Tuning a nanobody against a lipoate-protein ligase

The target, a TACK group lipoate-protein ligase or one domain of it: MKVIRSKAGKTLEIRLELDGNLIKEVEISGDFMVFPSDAIEELERKLKGRALGEHEGVVREVLRKAELVGITEDDIIDAIWDVAGS

The starting nanobody: QVQLQESGGGLEQPGGSLRLSCATSGVDLDKVMVGWYRQAPGKQRELVATFVNADITAYADFVEGRFTISRDNAKNTVYLQMNGLRPEDTAVYYCHARTSGRSIGGAEHYWGQGTQVTVSS

The site spans a helical face of the target bearing D75, D78, W81 and D82, neighboring strands that include R5 to K7, and a patch around E56. At the start, the nanobody's framework and CDR2 gather around target W81, while CDR3 meets the aspartates and the strands. Residues are numbered sequentially along each chain, not by an antibody scheme.

All structures and outcomes here are computed, not measured, and real binding may differ. Every swap is in the nanobody, and each round is compared with the working design, the best one so far.

1. Q: What does T57S+G101D+S103G+A107T do? T57 in CDR2 has no steady contact, while in CDR3, G101 grazes target R5 and D82, S103 grazes R5 and S6, and A107 grazes D78. A: Predicted binding is about the same, so the starting design stays. T107 packs on target D78, but binder I104 loses target T11, and small gains and losses may cancel.

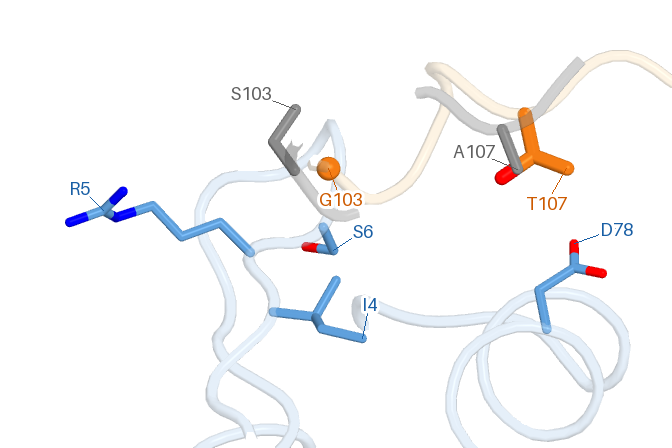
A107T and S103G near target R5, S6 and D78, with old side chains gray, new ones orange and target residues blue. In every panel, a dashed line is a polar contact in that particular model; some don't hold up in repeat predictions, and the text doesn't count them.

2. Q: How about G101P+S103F+I104S+G105S in CDR3? I104 packs on target R5 to K7, T11, L12 and D75, and the other three touch only lightly. A: Computed binding is essentially unchanged, and nothing is kept. P101 brushes target D82 and the other new residues make no steady contact. The contacts don't explain why losing the isoleucine's packing costs so little.

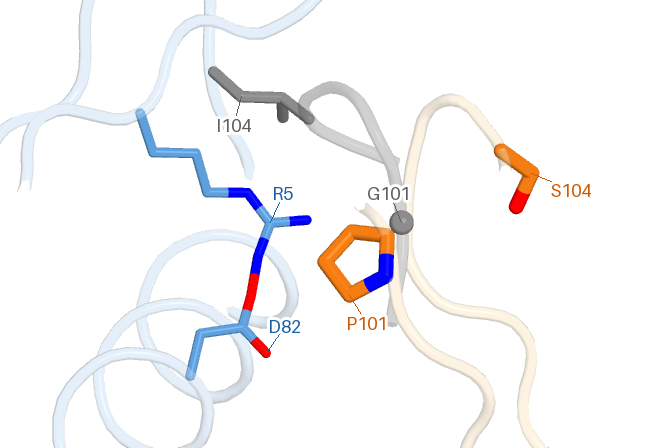
I104S and G101P with target R5 and D82, the old binder laid onto the new pose.

3. Q: What comes of V34M+I56L? V34 in CDR1 has no steady contact, and I56 in CDR2 just reaches target A84. A: The pair is predicted to improve binding and enters the working design. L56 packs on target N21, and binder V52 trades target W81 for L52 and A84. CDR2 may sit better, though an indirect effect of M34, which makes no steady contact, is possible.

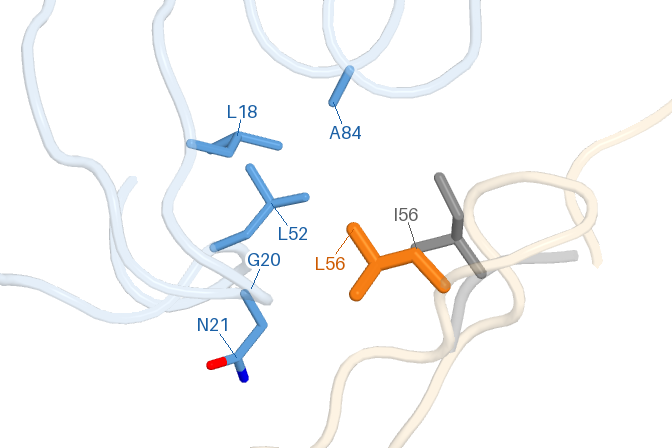
I56L among target G20, N21, L52 and A84.

4. Q: And L29F+L56R+R102Y+S103E? L29 in CDR1 has no steady contact, L56 packs on target N21, R102 lies near target K2, and S103 skims target R5. A: This variant is predicted to bind more tightly, and all four swaps carry forward. R56 hydrogen-bonds to the backbone of target G20, and Y102 removes a positive charge from beside K2. Binder V52 and A58 now pack on target W81, while M33 leaves it. The new bond and reduced repulsion are both plausible contributors.

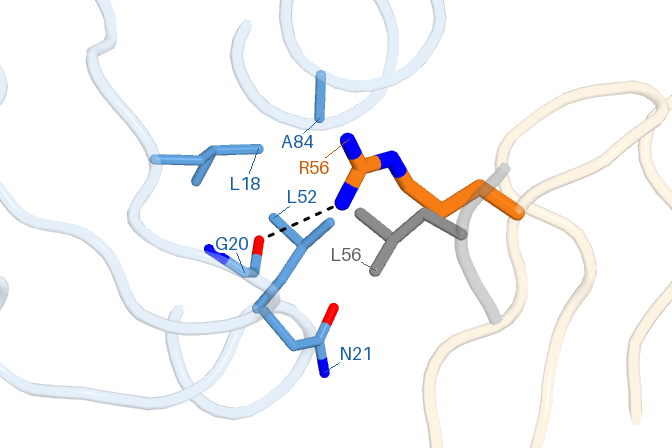
L56R with target L18, G20 and N21.

5. Q: What happens with V52S+E103M? V52 packs on target L52, W81 and A84, while E103 only brushes target R5. A: The variant is expected to be a much weaker binder and is dropped. It has no reliable modelled pose. A small, polar serine probably serves that hydrophobic patch poorly, although M103 may share the blame.

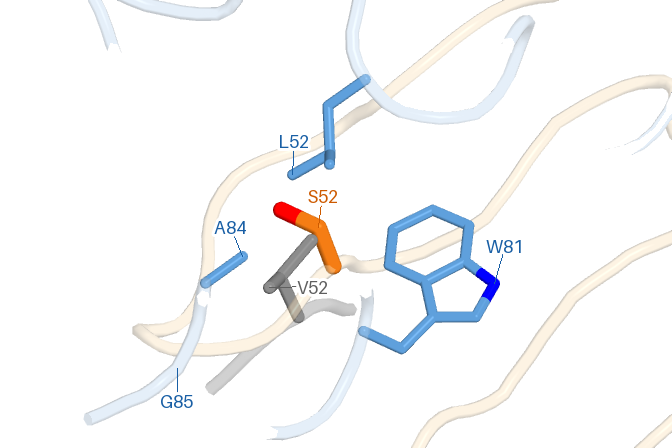
V52S beside target L52, W81 and A84.

6. Q: Where does A58F+R98A lead? A58 in CDR2 and R98 in CDR3 both pack on target W81, and R98 forms a salt bridge with target D82. A: The change is computed to be strongly unfavorable and is discarded. F58 lies against target L52 and G53 instead, and A98 makes no steady contact. The lost salt bridge and the added bulk next to W81 could each be costly.

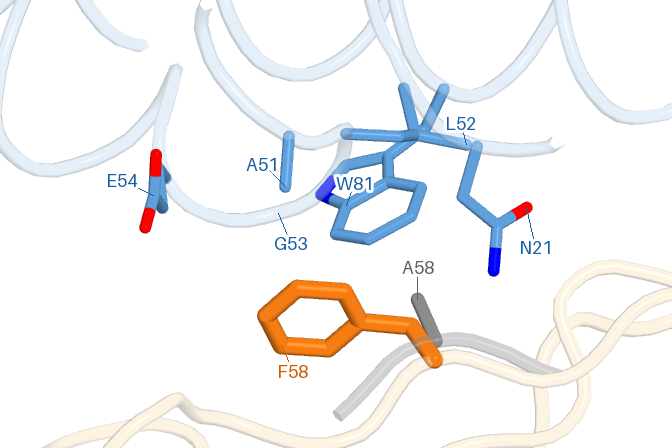
A58F among target L52, G53 and W81.

7. Q: What about R98N+T99H? R98 holds target W81 and D82, and its neighbor T99 has no steady contact. A: Binding is predicted to be weaker, so the working design stands. N98 only grazes target D78 and W81. Binder S100 gains a hydrogen bond to target D82 as G101 loses one. A short, neutral amide seems a poor substitute for arginine's reach and charge.

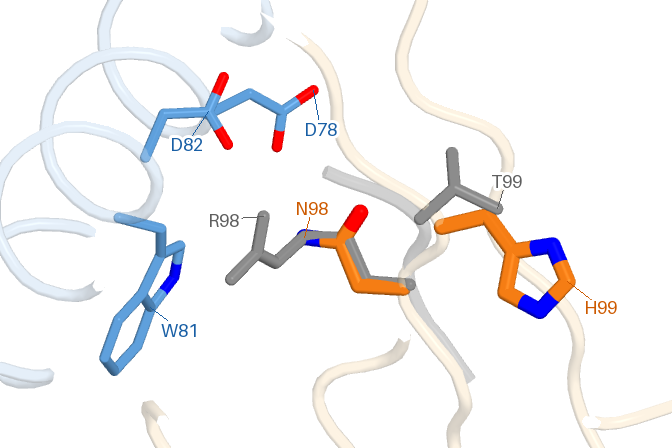
R98N and T99H with target D78, W81 and D82.

8. Q: How does M33Q+A107N fare? M33 in CDR1 now lacks a steady contact, and A107 packs on target D78. A: The pair is computed to be favorable and joins the working design. N107 keeps that packing and adds a hydrogen bond to target D82. Binder I104 gains a backbone-to-backbone bond with target S6 and packs on K10 and T11. The asparagine may steady CDR3, though Q33 could help without touching the target.

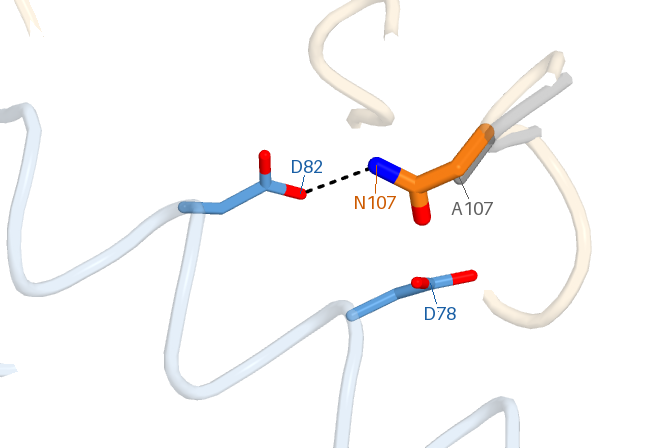
A107N beside target D78 and D82.

9. Q: What follows from N53Q+T57Q+R98N+G101L? N53 packs on target G85, and R98 on W81 while pairing with D82. The backbone of T57 bonds to target N21, and that of G101 to R5 and D82. A: The set is predicted to impair binding severely and is left behind. No convincing pose emerges. Besides removing the salt bridge, it replaces a glycine whose flexibility may help the loop make its backbone bonds.

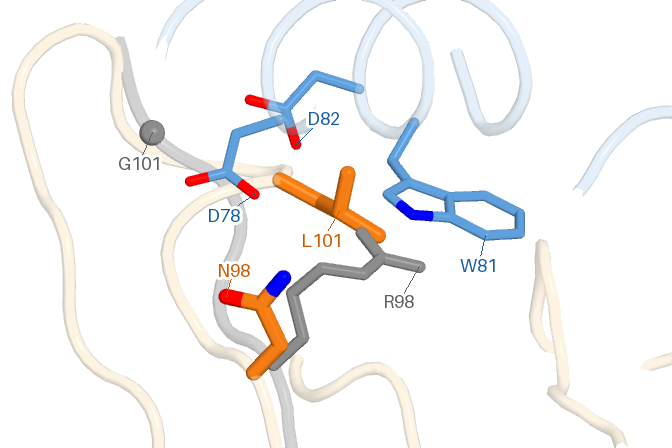
G101L and R98N with target D78, W81 and D82, the variant laid onto the earlier design's pose.

10. Q: What is the effect of T57S+R98A? T57 bonds to target N21 through its backbone, and R98 engages target W81 and D82. A: Far weaker binding is expected, and neither swap stays. The placement of the nanobody is again uncertain. T57S was part of a neutral set in round 1, so suspicion falls mainly on losing the arginine.

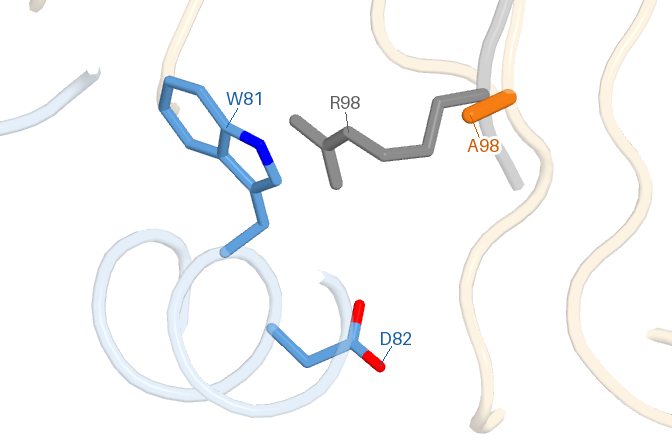
R98A with target W81 and D82, the variant laid onto the earlier design's pose.

11. Q: What does R56L+N107A do? R56 now hydrogen-bonds to target N21 as well as the G20 backbone, and N107 packs on target D78 and bonds to D82. A: Returning to these earlier residues is predicted to impair binding, so both swaps are dropped. Neither side chain can hydrogen-bond, and binder T57, G101 and I104 each lose a backbone bond, despite new contacts from Y102. The polar side chains may help hold their loops in place.

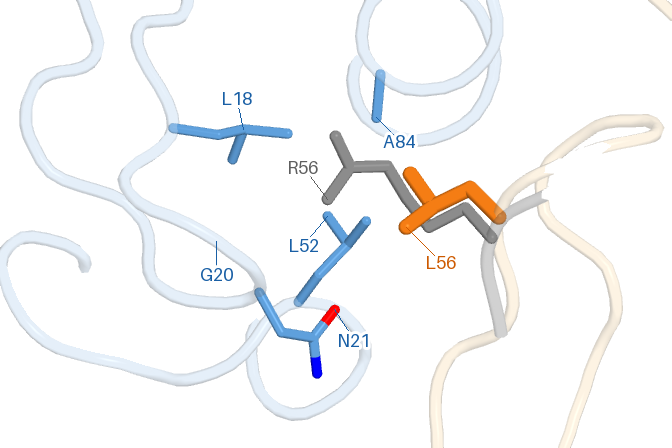
R56L among target G20, N21, L52 and A84.

12. Q: How about R56A+A58D+Y59M+S100G? R56 bonds to target G20 and N21, A58 packs on W81, and Y59 and S100 graze target L52 and D82 respectively. A: The variant is predicted to bind much more weakly and is set aside. D58 bonds to target N21, but A56 has no steady contact, and neither binder position 52 nor 58 still packs on target W81. A carboxylate may be unwelcome beside that hydrophobic ring.

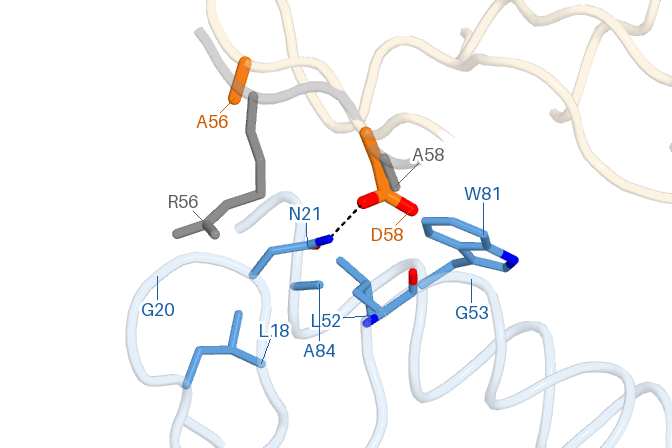
A58D and R56A with target G20, N21, L52 and W81.

13. Q: And S100N+N107A? S100 brushes target D82, while N107 bonds to it and packs on D78. A: This is expected to be a weaker binder and is not kept. N100 touches as lightly as serine did, and A107 retains only the packing. Binder I104 loses the contacts it gained in round 8, which supports the idea that N107 steadies CDR3.

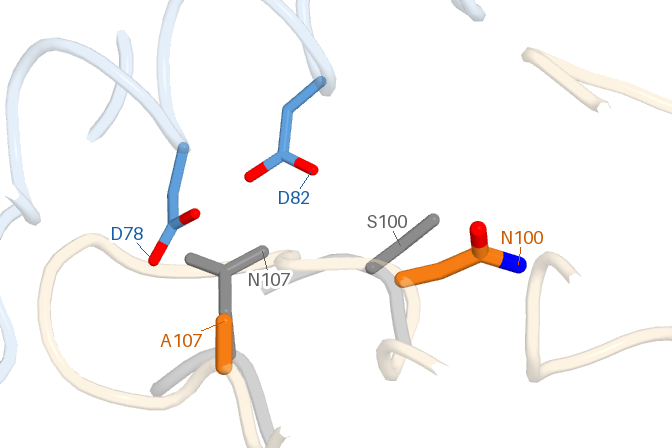
N107A and S100N near target D78 and D82.

14. Q: What comes of R56Y+H109Y? R56 bonds to target G20 and N21, and H109 in CDR3 bonds to target D78. A: The pair is computed to be highly unfavorable and goes no further. Y109 keeps its bond and adds packing, but Y56 merely rests on target G20, and binder T57 loses its bond to N21. The contacts point toward position 56, without clearing Y109.

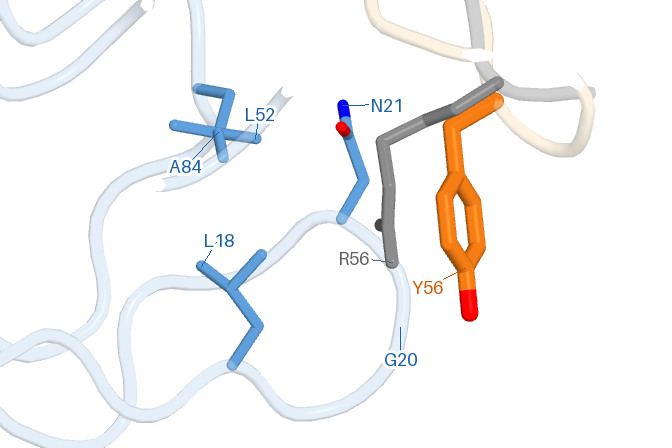
R56Y with target L18, G20 and N21.

15. Q: What happens with E103F+N107A? E103 lightly touches target R5, S6 and K7, and N107 engages target D78 and D82. A: Predicted binding weakens, and the working design holds. A107 cannot bond to D82, and binder I104 again loses its backbone bond to target S6. F103 only grazes S6, and may also forfeit some attraction to the basic residues on either side.

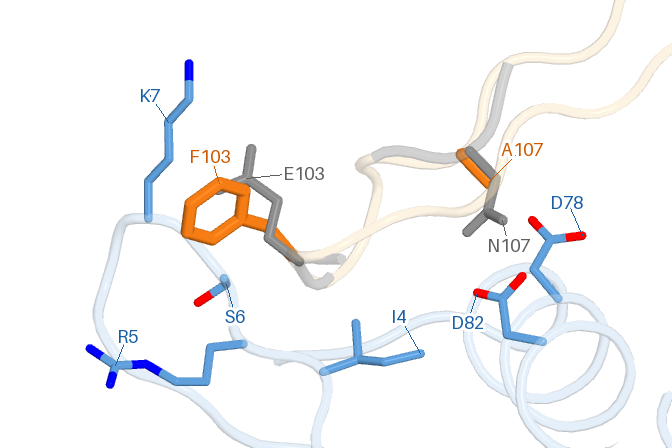
N107A and E103F with target R5, S6, K7, D78 and D82.

16. Q: Where does R56S+I104W lead? R56 bonds to target G20 and N21. I104 packs on target R5, S6, K10 to L12, I71 and D75, and bonds to the S6 backbone. A: The swaps are predicted to impair binding and are dropped. S56 makes no steady contact, and W104 packs only on target R5 and G9. Tryptophan may be too large for the isoleucine's niche, but round 2 cautions against blaming lost packing there alone.

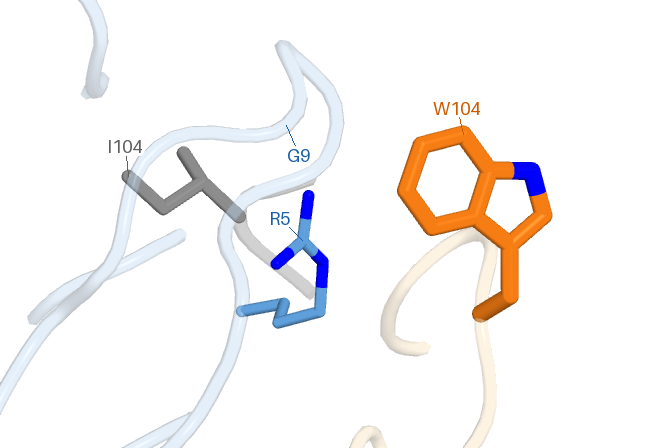
I104W with target R5 and G9, the old binder laid onto the new pose.

17. Q: How does Y59R+N107Q fare? Y59 in CDR2 skims target L52, and N107 packs on target D78 and bonds to D82. A: A much weaker binder is expected, so neither is adopted. Q107 keeps both interactions and R59 touches only lightly, yet binder R56 and T57 lose their bonds to target N21, and I104 loses its bond to S6. The longer amide or the new arginine may shift the loops.

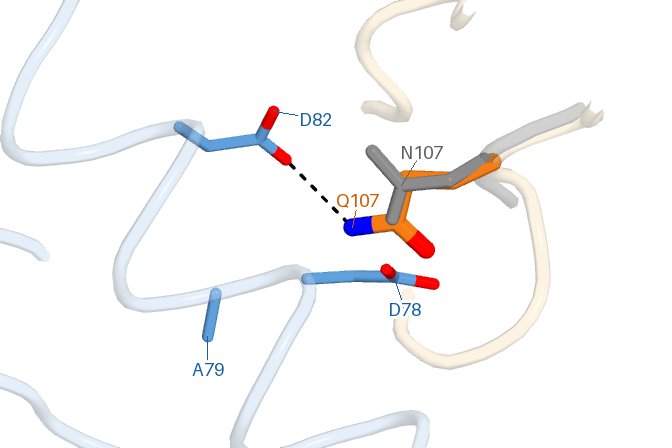
N107Q beside target D78, A79 and D82.

18. Q: What about V52Q+R56V? V52 sits against target L52, W81 and A84, and R56 bonds to target G20 and N21. A: The change is computed to be very unfavorable and is discarded. Q52 holds only W81, V56 has no steady contact, and binder N53 and T57 lose target G85 and N21. CDR2 seems to give up its hydrophobic and polar footholds together.

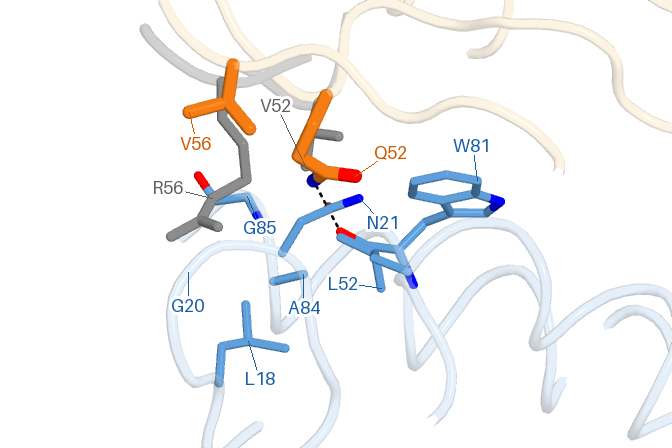
V52Q and R56V with target G20, N21, L52, W81 and A84.

19. Q: What does R56W+N107L do? R56 hydrogen-bonds to target G20 and N21, and N107 to target D82 while packing on D78. A: The variant is predicted to bind far more weakly and is not kept. W56 packs on target L18 and L107 on D78, but their predecessors' hydrogen bonds vanish, as do backbone bonds from binder T57, G101 and I104. Hydrophobic contact apparently does not make up for them.

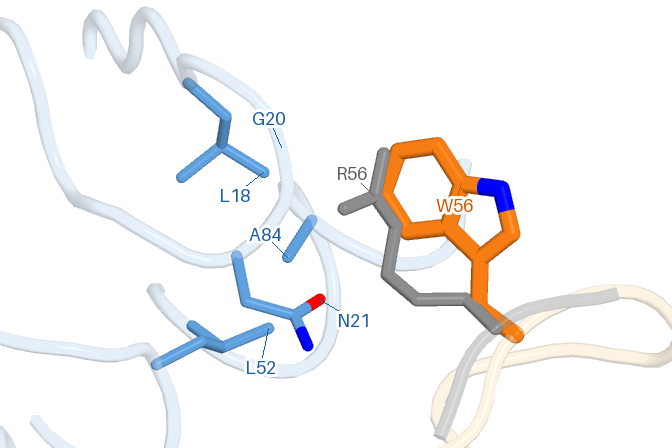
R56W with target L18, G20 and N21.

The best design overall comes from round 8 and carries L29F+M33Q+V34M+I56R+R102Y+S103E+A107N. It has a confidently modelled interface and is predicted to bind much more tightly than the start.

Its sequence: QVQLQESGGGLEQPGGSLRLSCATSGVDFDKVQMGWYRQAPGKQRELVATFVNADRTAYADFVEGRFTISRDNAKNTVYLQMNGLRPEDTAVYYCHARTSGYEIGGNEHYWGQGTQVTVSS

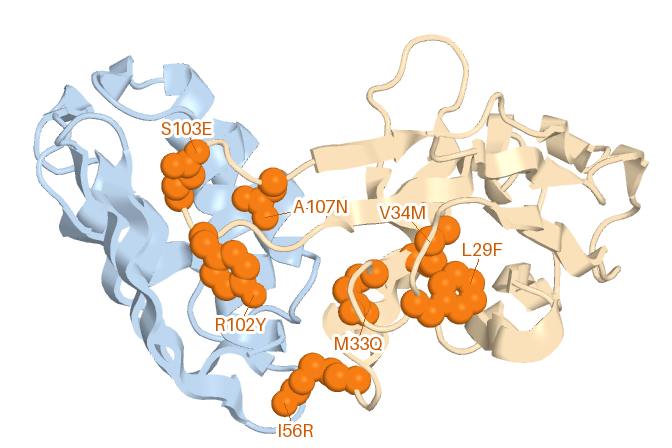
The whole final complex, with the target pale blue, the binder pale orange and side chains that differ from the start as orange spheres.

So what does this target want? Swaps always came in groups, so each preference is an inference. The predictions favor a snug, uncharged surface around target W81, built from binder L47, T50, V52 and A58, with valine at 52 and a small residue at 58.

Around that core they favor polar side chains with the right reach. Arginine at binder position 56 bonds to target G20 and N21, arginine at 98 lies on W81 and pairs with D82, and asparagine at 107 bonds to D82 too. Binder Y37 and H109 add hydrogen bonds to target E56 and D78. Along the target's strands, binder G101 and I104 supply backbone bonds and I104 packs widely, though both were replaced in round 2 without a predicted cost.

The predictions argue against polar residues at binder position 52, bulk or charge at 58, and trading away R56, R98 or N107, even for side chains that find new packing. A positive charge at 102, close to target K2, may also be best avoided.